The target was a lipoate--protein ligase from an unclassified Treponema, possibly just one domain of it.

Target sequence: MKVSSVTKPPGCKLIRVDAEIVDSVLVSLSVRGDFFAIPEEGFDRMEARFAGTRVEDLARRFDELAAEEGVEPYGITGEGLAFAVGAAIDGTRI

Starting nanobody, numbered sequentially along the chain like the target: EVQLVESGGGLVQAGGSLRLSCVASGITSGLNSAAWYRQPPGNERDWVATIWYDGTFYADSVKGRFTVSRDNAKNTLYLQMNSLEPEDTATYYCWDKLERIWGQGTLVTVSS

Computed backbone of the complex, before any changes:
Amino acid sequence: MKVSSVTKPPGCKLIRVDAEIVDSVLVSLSVRGDFFAIPEEGFDRMEARFAGTRVEDLARRFDELAAEEGVEPYGITGEGLAFAVGAAIDGTRI
Amino acid sequence: EVQLVESGGGLVQAGGSLRLSCVASGITSGLNSAAWYRQPPGNERDWVATIWYDGTFYADSVKGRFTVSRDNAKNTLYLQMNSLEPEDTATYYCWDKLERIWGQGTLVTVSS
């Protein structure tokens, strides 16, 4: 299923997420917002590597990928991203 | 159409100064989240400096020598480079976060 949200998770900037999820596994995730990352190209690589991640593991996976890609995020956290995806899932249940 | 165009590069002696400009066209929200990167010859693109709303951030290698600023009335991002060293030789690119675009780059050559 395809889900989206625009939220301001605790400790984060306003974040827009667009995700495709099958059986609680991310097929794709697009993350936009007023946060920044050093380097930005590293964040783009992180974004692509969320595919195959279980939704429940997203916060931990964010931290792992940031370390692996050498990325320093500002205005976004793994917990904040998990919050935003959780909100997207809940918002789609109308 | 959104474009970023860098200018102000050139040849300068070590210890000299340059001011780079990045003019944005087609951006309606201003340059609130923008950055300078550089690519030394034969190397990967390295982060230099970021302006993020009222905050500025710098790579350790340029702290105290480079200053990023912007003029939103002119949709222009600046990089003031002082005390230039030969290792600062690179093509300098600007990046806009909201549009996720790069400029074409401007070459800076610092001679010893």

All structures and binding effects described here were computed, not measured in a laboratory.

## Design 1

T50S + W52L + K97P + R100K ranked far worse than the starting nanobody, and no reliable binding mode emerged. In the start, binder Trp52 in CDR2 lay against target Lys13, Phe35, Phe36, Tyr74 and Gly75 and hydrogen-bonded to the Asp34 backbone. Leucine offers less surface and no side-chain donor, while Pro97 could not keep the CDR3 salt bridge to target Glu40. Either loss may have mattered.

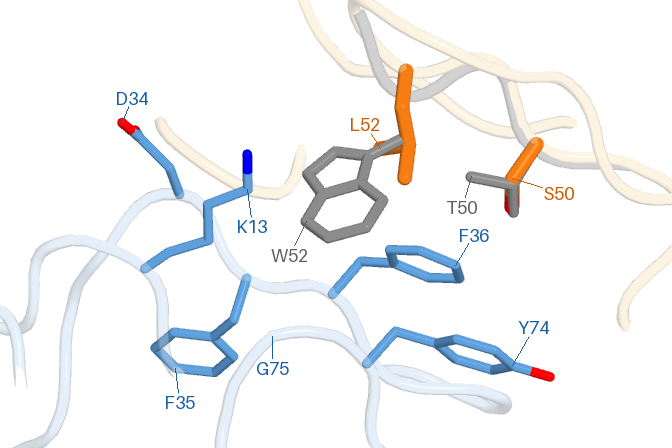
W52L and T50S overlaid on the starting pose near target Asp34, Phe36 and Tyr74, with old side chains gray, new ones orange and target residues blue. Each close-up shows one of several predicted models, with close polar atoms joined by dashes; a bond that most other predictions lack is treated as absent in the text.

## Design 2

T50W + W95V also ranked far lower than the start, without a dependable pose. Binder Thr50 had touched target Phe36, and binder Trp95 had rested against target Glu40. Tryptophan may have crowded the first site, or valine left a gap at the second.

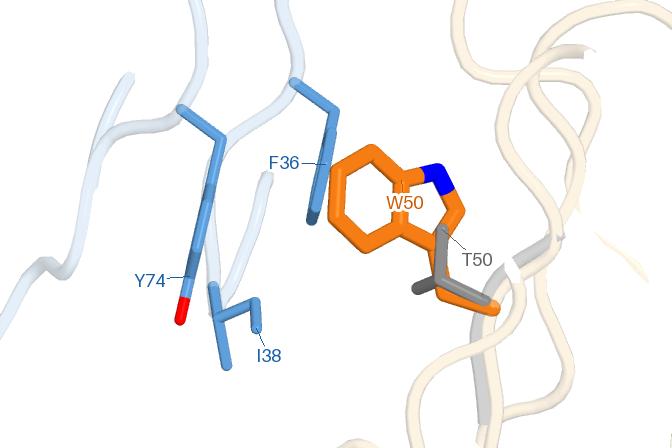
T50W overlaid on the starting pose beside target Phe36, Ile38 and Tyr74.

## Design 3

With S33E + W52S + K97V + R100D, predicted binding was greatly reduced, and the nanobody's placement became uncertain. Besides removing the Trp52 ring, this design gave up the salt bridges from binder Lys97 and Arg100 to target Glu40 and Asp44. It also put acids at positions that had faced target Asp34 and Asp44, inviting repulsion.

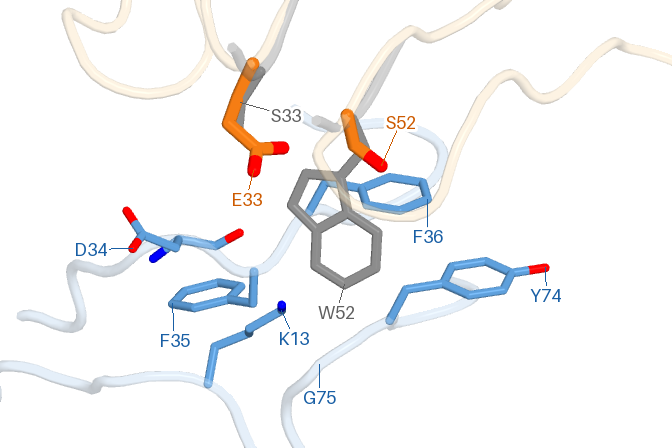
W52S and S33E overlaid on the starting pose near target Asp34, Phe35 and Phe36.

## Design 4

S33Q + W52Q + L98Q + R100Y was predicted to bind far worse than the start and gave no trustworthy complex. Binder Ser33 and Leu98 had only grazed the target, so the likelier costs lay elsewhere. Gln52 lacked tryptophan's broad face, and Tyr100 had no charge to pair with target Asp44.

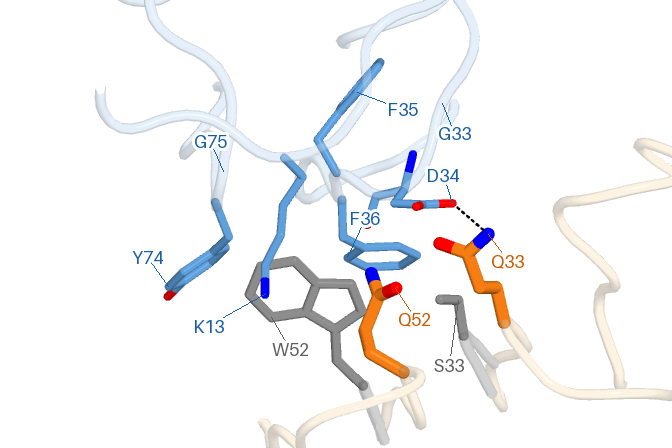
W52Q and S33Q with target Lys13, Asp34, Phe36 and Tyr74.

## Design 5

S33N + L98F ranked far better than the start and became the incumbent. In CDR1, Ser33 had merely brushed target Asp34, whereas Asn33 hydrogen-bonded to the backbone of Asp34 and Phe35. Its longer amide side chain plausibly suited this exposed target loop. Binder Phe98 made no lasting contact, so the visible gain was at position 33, although the mutations were not tested separately.

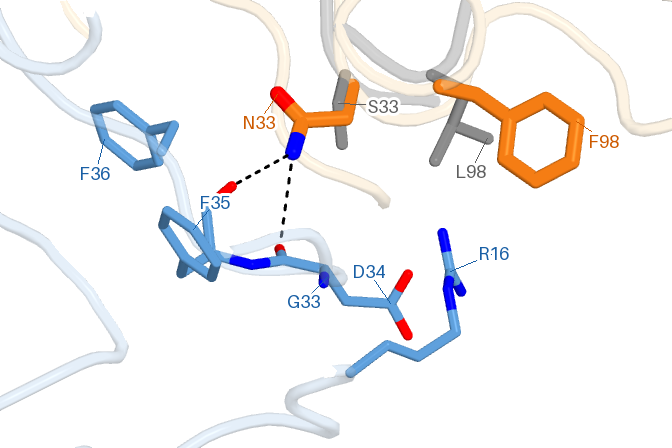
S33N and L98F near target Gly33, Asp34, Phe35 and Phe36.

## Design 6

T50H + K97P ranked lower than the incumbent. Binder His50 still touched target Phe36, but Pro97 traded lysine's Phe35 contact and Glu40 salt bridge for a contact with Phe36. Binder Arg100 picked up Glu40, and Tyr53 and Phe98 reached target Lys13 and Gly33.

Those gains apparently did not cover the losses, which included the bond from binder Asn33 to the Asp34 backbone and the framework contacts of Tyr37 with target Pro39 and Trp102 with target Glu41.

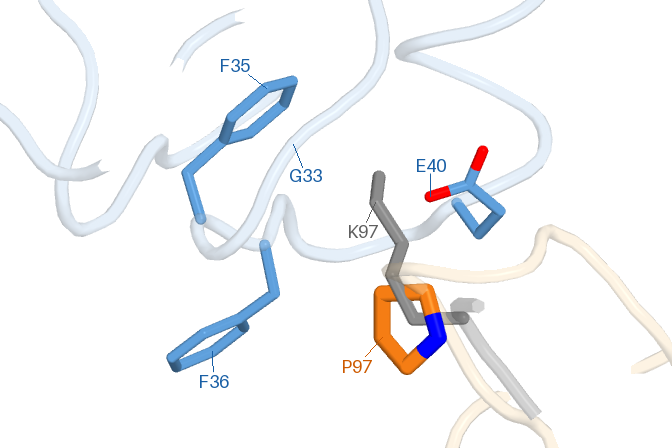
K97P beside target Phe35, Phe36 and Glu40.

## Design 7

Predicted binding fell sharply with N33D + Y53H + F57L + K97N, and no convincing pose remained. Binder Asp33 replaced a hydrogen-bond donor with a negative charge beside target Asp34, and neutral Asn97 could not form the Glu40 salt bridge. Leu57 removed a ring that had met target Phe36 and Tyr74. Any effect of His53 was hidden among these changes.

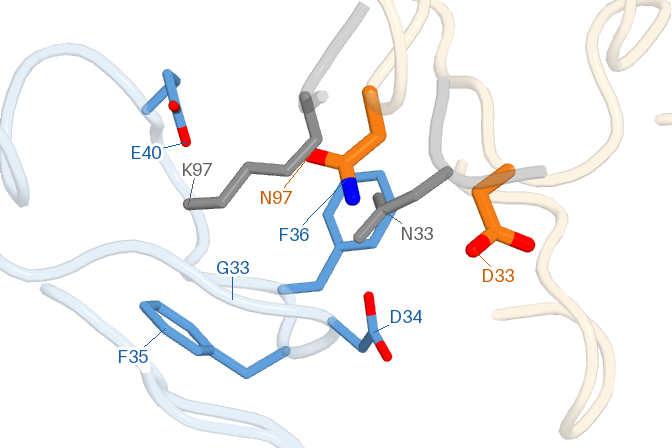
K97N and N33D with target Asp34, Phe35 and Glu40.

## Design 8

Y53R + F98L ranked far below the incumbent and could not be placed reliably. Binder Tyr53 had hydrogen-bonded to target Asp34, while Phe98 had no stable partner. Arginine might seem a natural match for aspartate, but its length or the nearby target Lys13 may have worked against it. The contacts did not settle the cause.

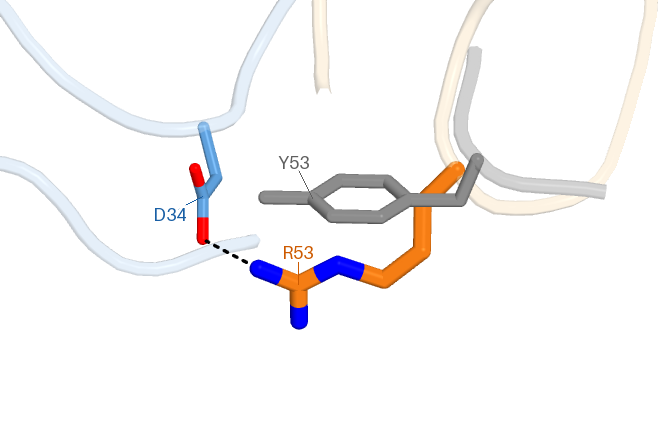
Y53R next to target Asp34.

## Design 9

Y53H + G55E + F57Y + K97R improved predicted binding, and the new incumbent carried all four mutations along with Asn33 and Phe98. Binder His53 kept the hydrogen bond to target Asp34 and also nestled against it. Tyr57 preserved the contacts with target Phe36 and Tyr74, Arg97 retained the Phe35 contact and Glu40 salt bridge, and Glu55 had no consistent partner.

Elsewhere, binder Asn33 switched from the Asp34 backbone to its side chain, Trp52 added a bond to that side chain, and Trp95 gained one to target Glu40. This richer network around the target's acids may explain the gain, though no single mutation could be credited.

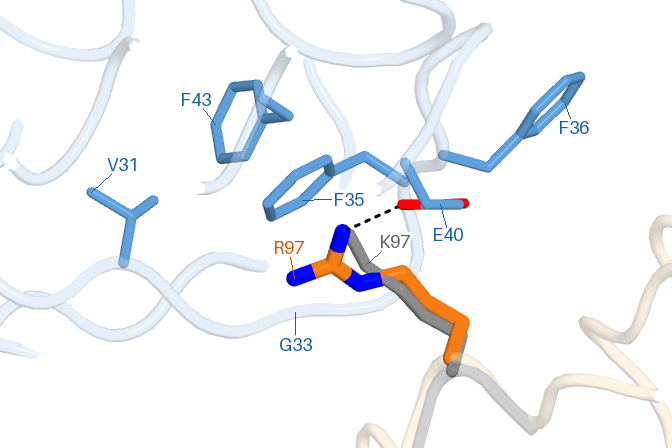
K97R among target Phe35, Phe36, Glu40 and Phe43.

## Design 10

N33S + F98L, restoring two starting residues, ranked worse than the incumbent. Binder Ser33 kept the bond to the target Phe35 backbone but only touched Asp34, and Trp52 lost its bond to that side chain too. Phe98 had by now rested on Asp34, whereas Leu98 met Gly33 instead. Binder Trp52 gained contact with Phe35 and Arg97 a salt bridge to Asp44, but the looser hold on Asp34 probably outweighed them.

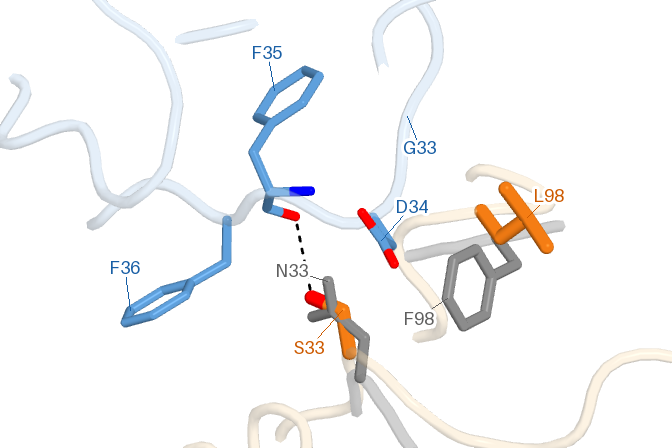
N33S and F98L beside target Gly33, Asp34 and Phe35.

## Design 11

N33K + Y57F + R97K + R100M was predicted to bind much worse, with no well-defined pose. Binder Phe57 and Lys97 had both appeared in earlier incumbents, which cast more suspicion on the other mutations. Lys33 may have been too long to reproduce asparagine's bonds to target Asp34 and Phe35. Met100 gave up the incumbent's salt bridges to target Asp44 and Glu47.

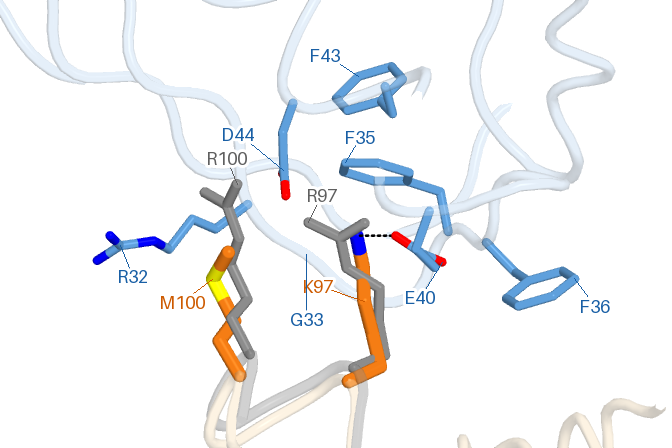
R97K and R100M near target Arg32, Glu40 and Asp44.

## Design 12

W52F + H53Y + R97H + F98L ranked far lower than the incumbent. Binder Phe52 still reached target Lys13 and Phe36 but lost Tyr74, Gly75 and the hydrogen bonds to Asp34, suggesting that aromatic character alone could not replace tryptophan's size and ring NH. Tyr53 and Leu98 maintained their contacts with Asp34.

Binder His97 bonded to the target Gly33 and Phe35 backbone but exchanged the Glu40 salt bridge for a hydrogen bond. Binder Arg100 also lost its link to Glu47.

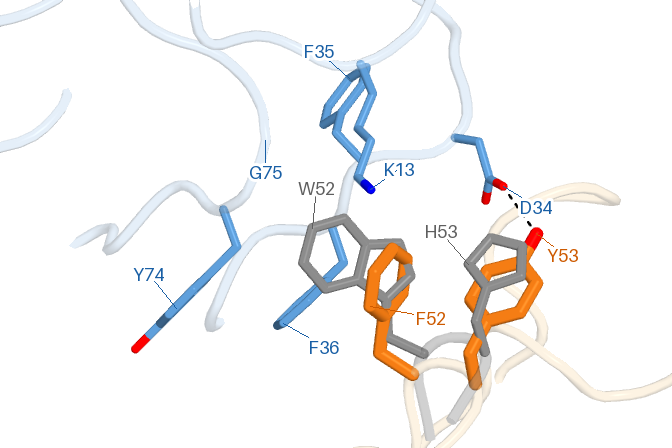
W52F and H53Y with target Lys13, Asp34, Phe36 and Tyr74.

## Design 13

F98V + R100K reduced predicted binding. Binder Lys100 matched arginine's contacts, bridging to target Asp44 and Glu47 while lying against the like-charged Arg32. The smaller Val98 lost touch with target Asp34. That was the visible difference, though a cost from lysine's different geometry could not be excluded.

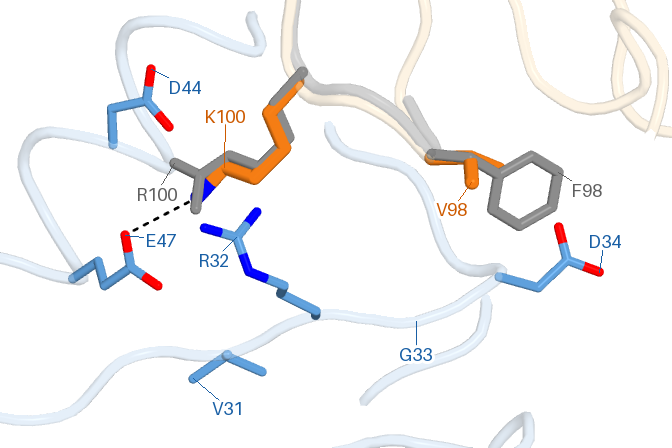
R100K and F98V near target Arg32, Asp34, Asp44 and Glu47.

## Design 14

N33S + Y57F + R97H + F98L ranked far worse than the incumbent. Binder Ser33 and Leu98 had no persistent contacts, and Trp52 lost its bond to the target Asp34 side chain. Phe57 still met target Phe36 and Tyr74, while His97 again offered Glu40 a hydrogen bond in place of a salt bridge.

The drop exceeded that of design 10, implicating the added Y57F, R97H or both. The contacts pointed more toward the lost charge at position 97.

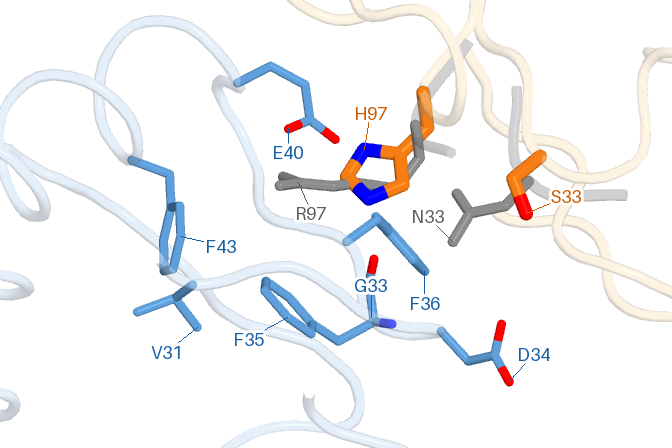
R97H and N33S with target Asp34, Phe35, Phe36 and Glu40.

## Design 15

For H53R + W95K, predicted binding was strongly reduced and no credible pose was found. Binder His53 had fitted against target Asp34, and Trp95 against target Glu40, each with a hydrogen bond. Both replacements offered a complementary charge, but flexible chains may have been poor substitutes for rings that supplied shape as well as a donor.

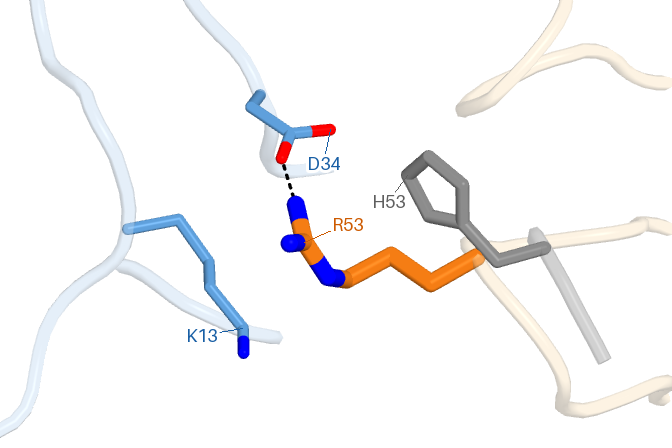
H53R beside target Lys13 and Asp34.

## Design 16

W52Q + H53R + Y57F + R100H ranked much lower than the incumbent, leaving the binding mode unresolved. The binder lost the CDR2 rings that had held target Asp34. His100, shorter than arginine and mostly neutral, was also unlikely to sustain salt bridges to target Asp44 and Glu47.

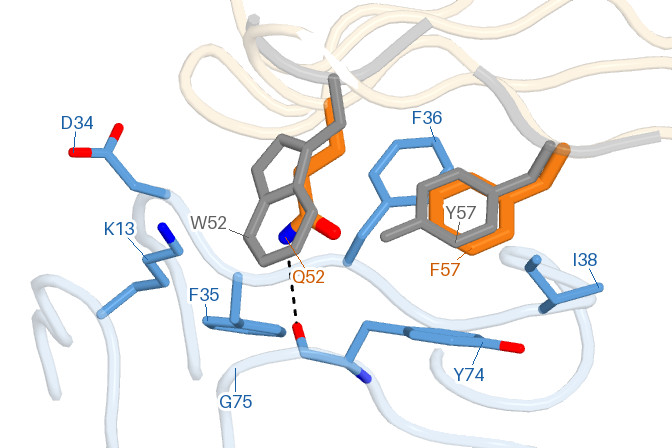
W52Q and Y57F near target Asp34, Phe36, Ile38 and Tyr74.

## Design 17

N33L + Y57T was predicted to bind far worse and lacked a reliable pose. Leucine is close to asparagine in size, but its side chain cannot hydrogen-bond to target Asp34 or Phe35. Binder Thr57 kept a hydroxyl yet discarded the ring that had lain against target Phe36 and Tyr74. Either change could have been responsible.

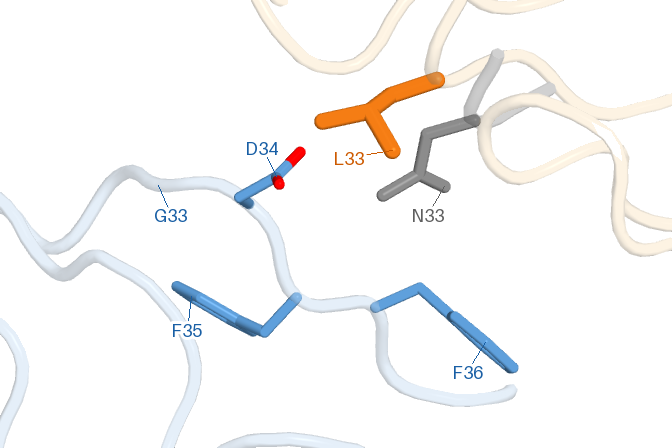
N33L with target Gly33, Asp34, Phe35 and Phe36.

## Design 18

T50S + Y57R + R97K + R100N ranked far below the incumbent, again without a dependable complex. Binder Ser50 and Arg57 offered less nonpolar surface to target Phe36. Lys97 retained the charge needed for target Glu40, but Asn100 had none for Asp44 and Glu47, so both aromatic contacts and charge pairing may have suffered.

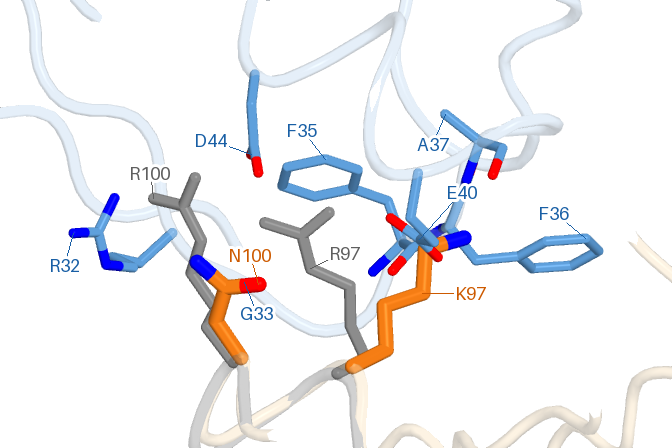
R100N and R97K overlaid on the incumbent's pose near target Arg32, Glu40 and Asp44.

## What the target favored

Design 9 was the best overall. It carried S33N + Y53H + G55E + F57Y + K97R + L98F, ranked far better than the start and had a confidently predicted interface.

Final sequence: EVQLVESGGGLVQAGGSLRLSCVASGITSGLNNAAWYRQPPGNERDWVATIWHDETYYADSVKGRFTVSRDNAKNTLYLQMNSLEPEDTATYYCWDRFERIWGQGTLVTVSS

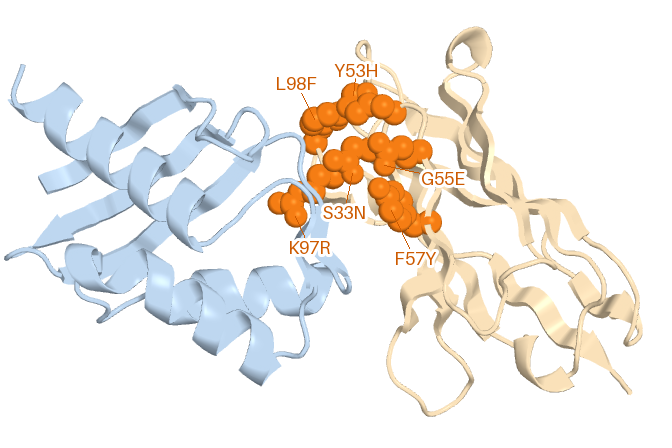
The final complex, with the target pale blue, the binder pale orange and side chains differing from the start as orange spheres.

The predictions favored surrounding target Asp34 with well-fitted hydrogen-bond donors, namely binder Asn33, Trp52 and His53, with Phe98 alongside. Trp52 also covered target Lys13, Phe36, Tyr74 and Gly75, and every design replacing it ranked far worse. The target's aromatic patch suited a ring at binder position 57 and a compact Thr50.

The acidic target helix favored positive charges at binder positions 97 and 100, with Arg97 facing Glu40 and Arg100 facing Asp44 and Glu47. Binder Trp95 supplied surface and a hydrogen bond to Glu40. Framework Tyr37, Trp47 and Trp102, never mutated, contacted the target from Ile38 to Glu41.

The predictions argued against shrinking the aromatic side chains, removing the CDR3 charges, placing acids opposite the target's acids, or using arginine at position 53. Because mutations always came in groups, these preferences remained inferences, but the improved designs all preserved the existing rings and charges at the interface while adding hydrogen bonds.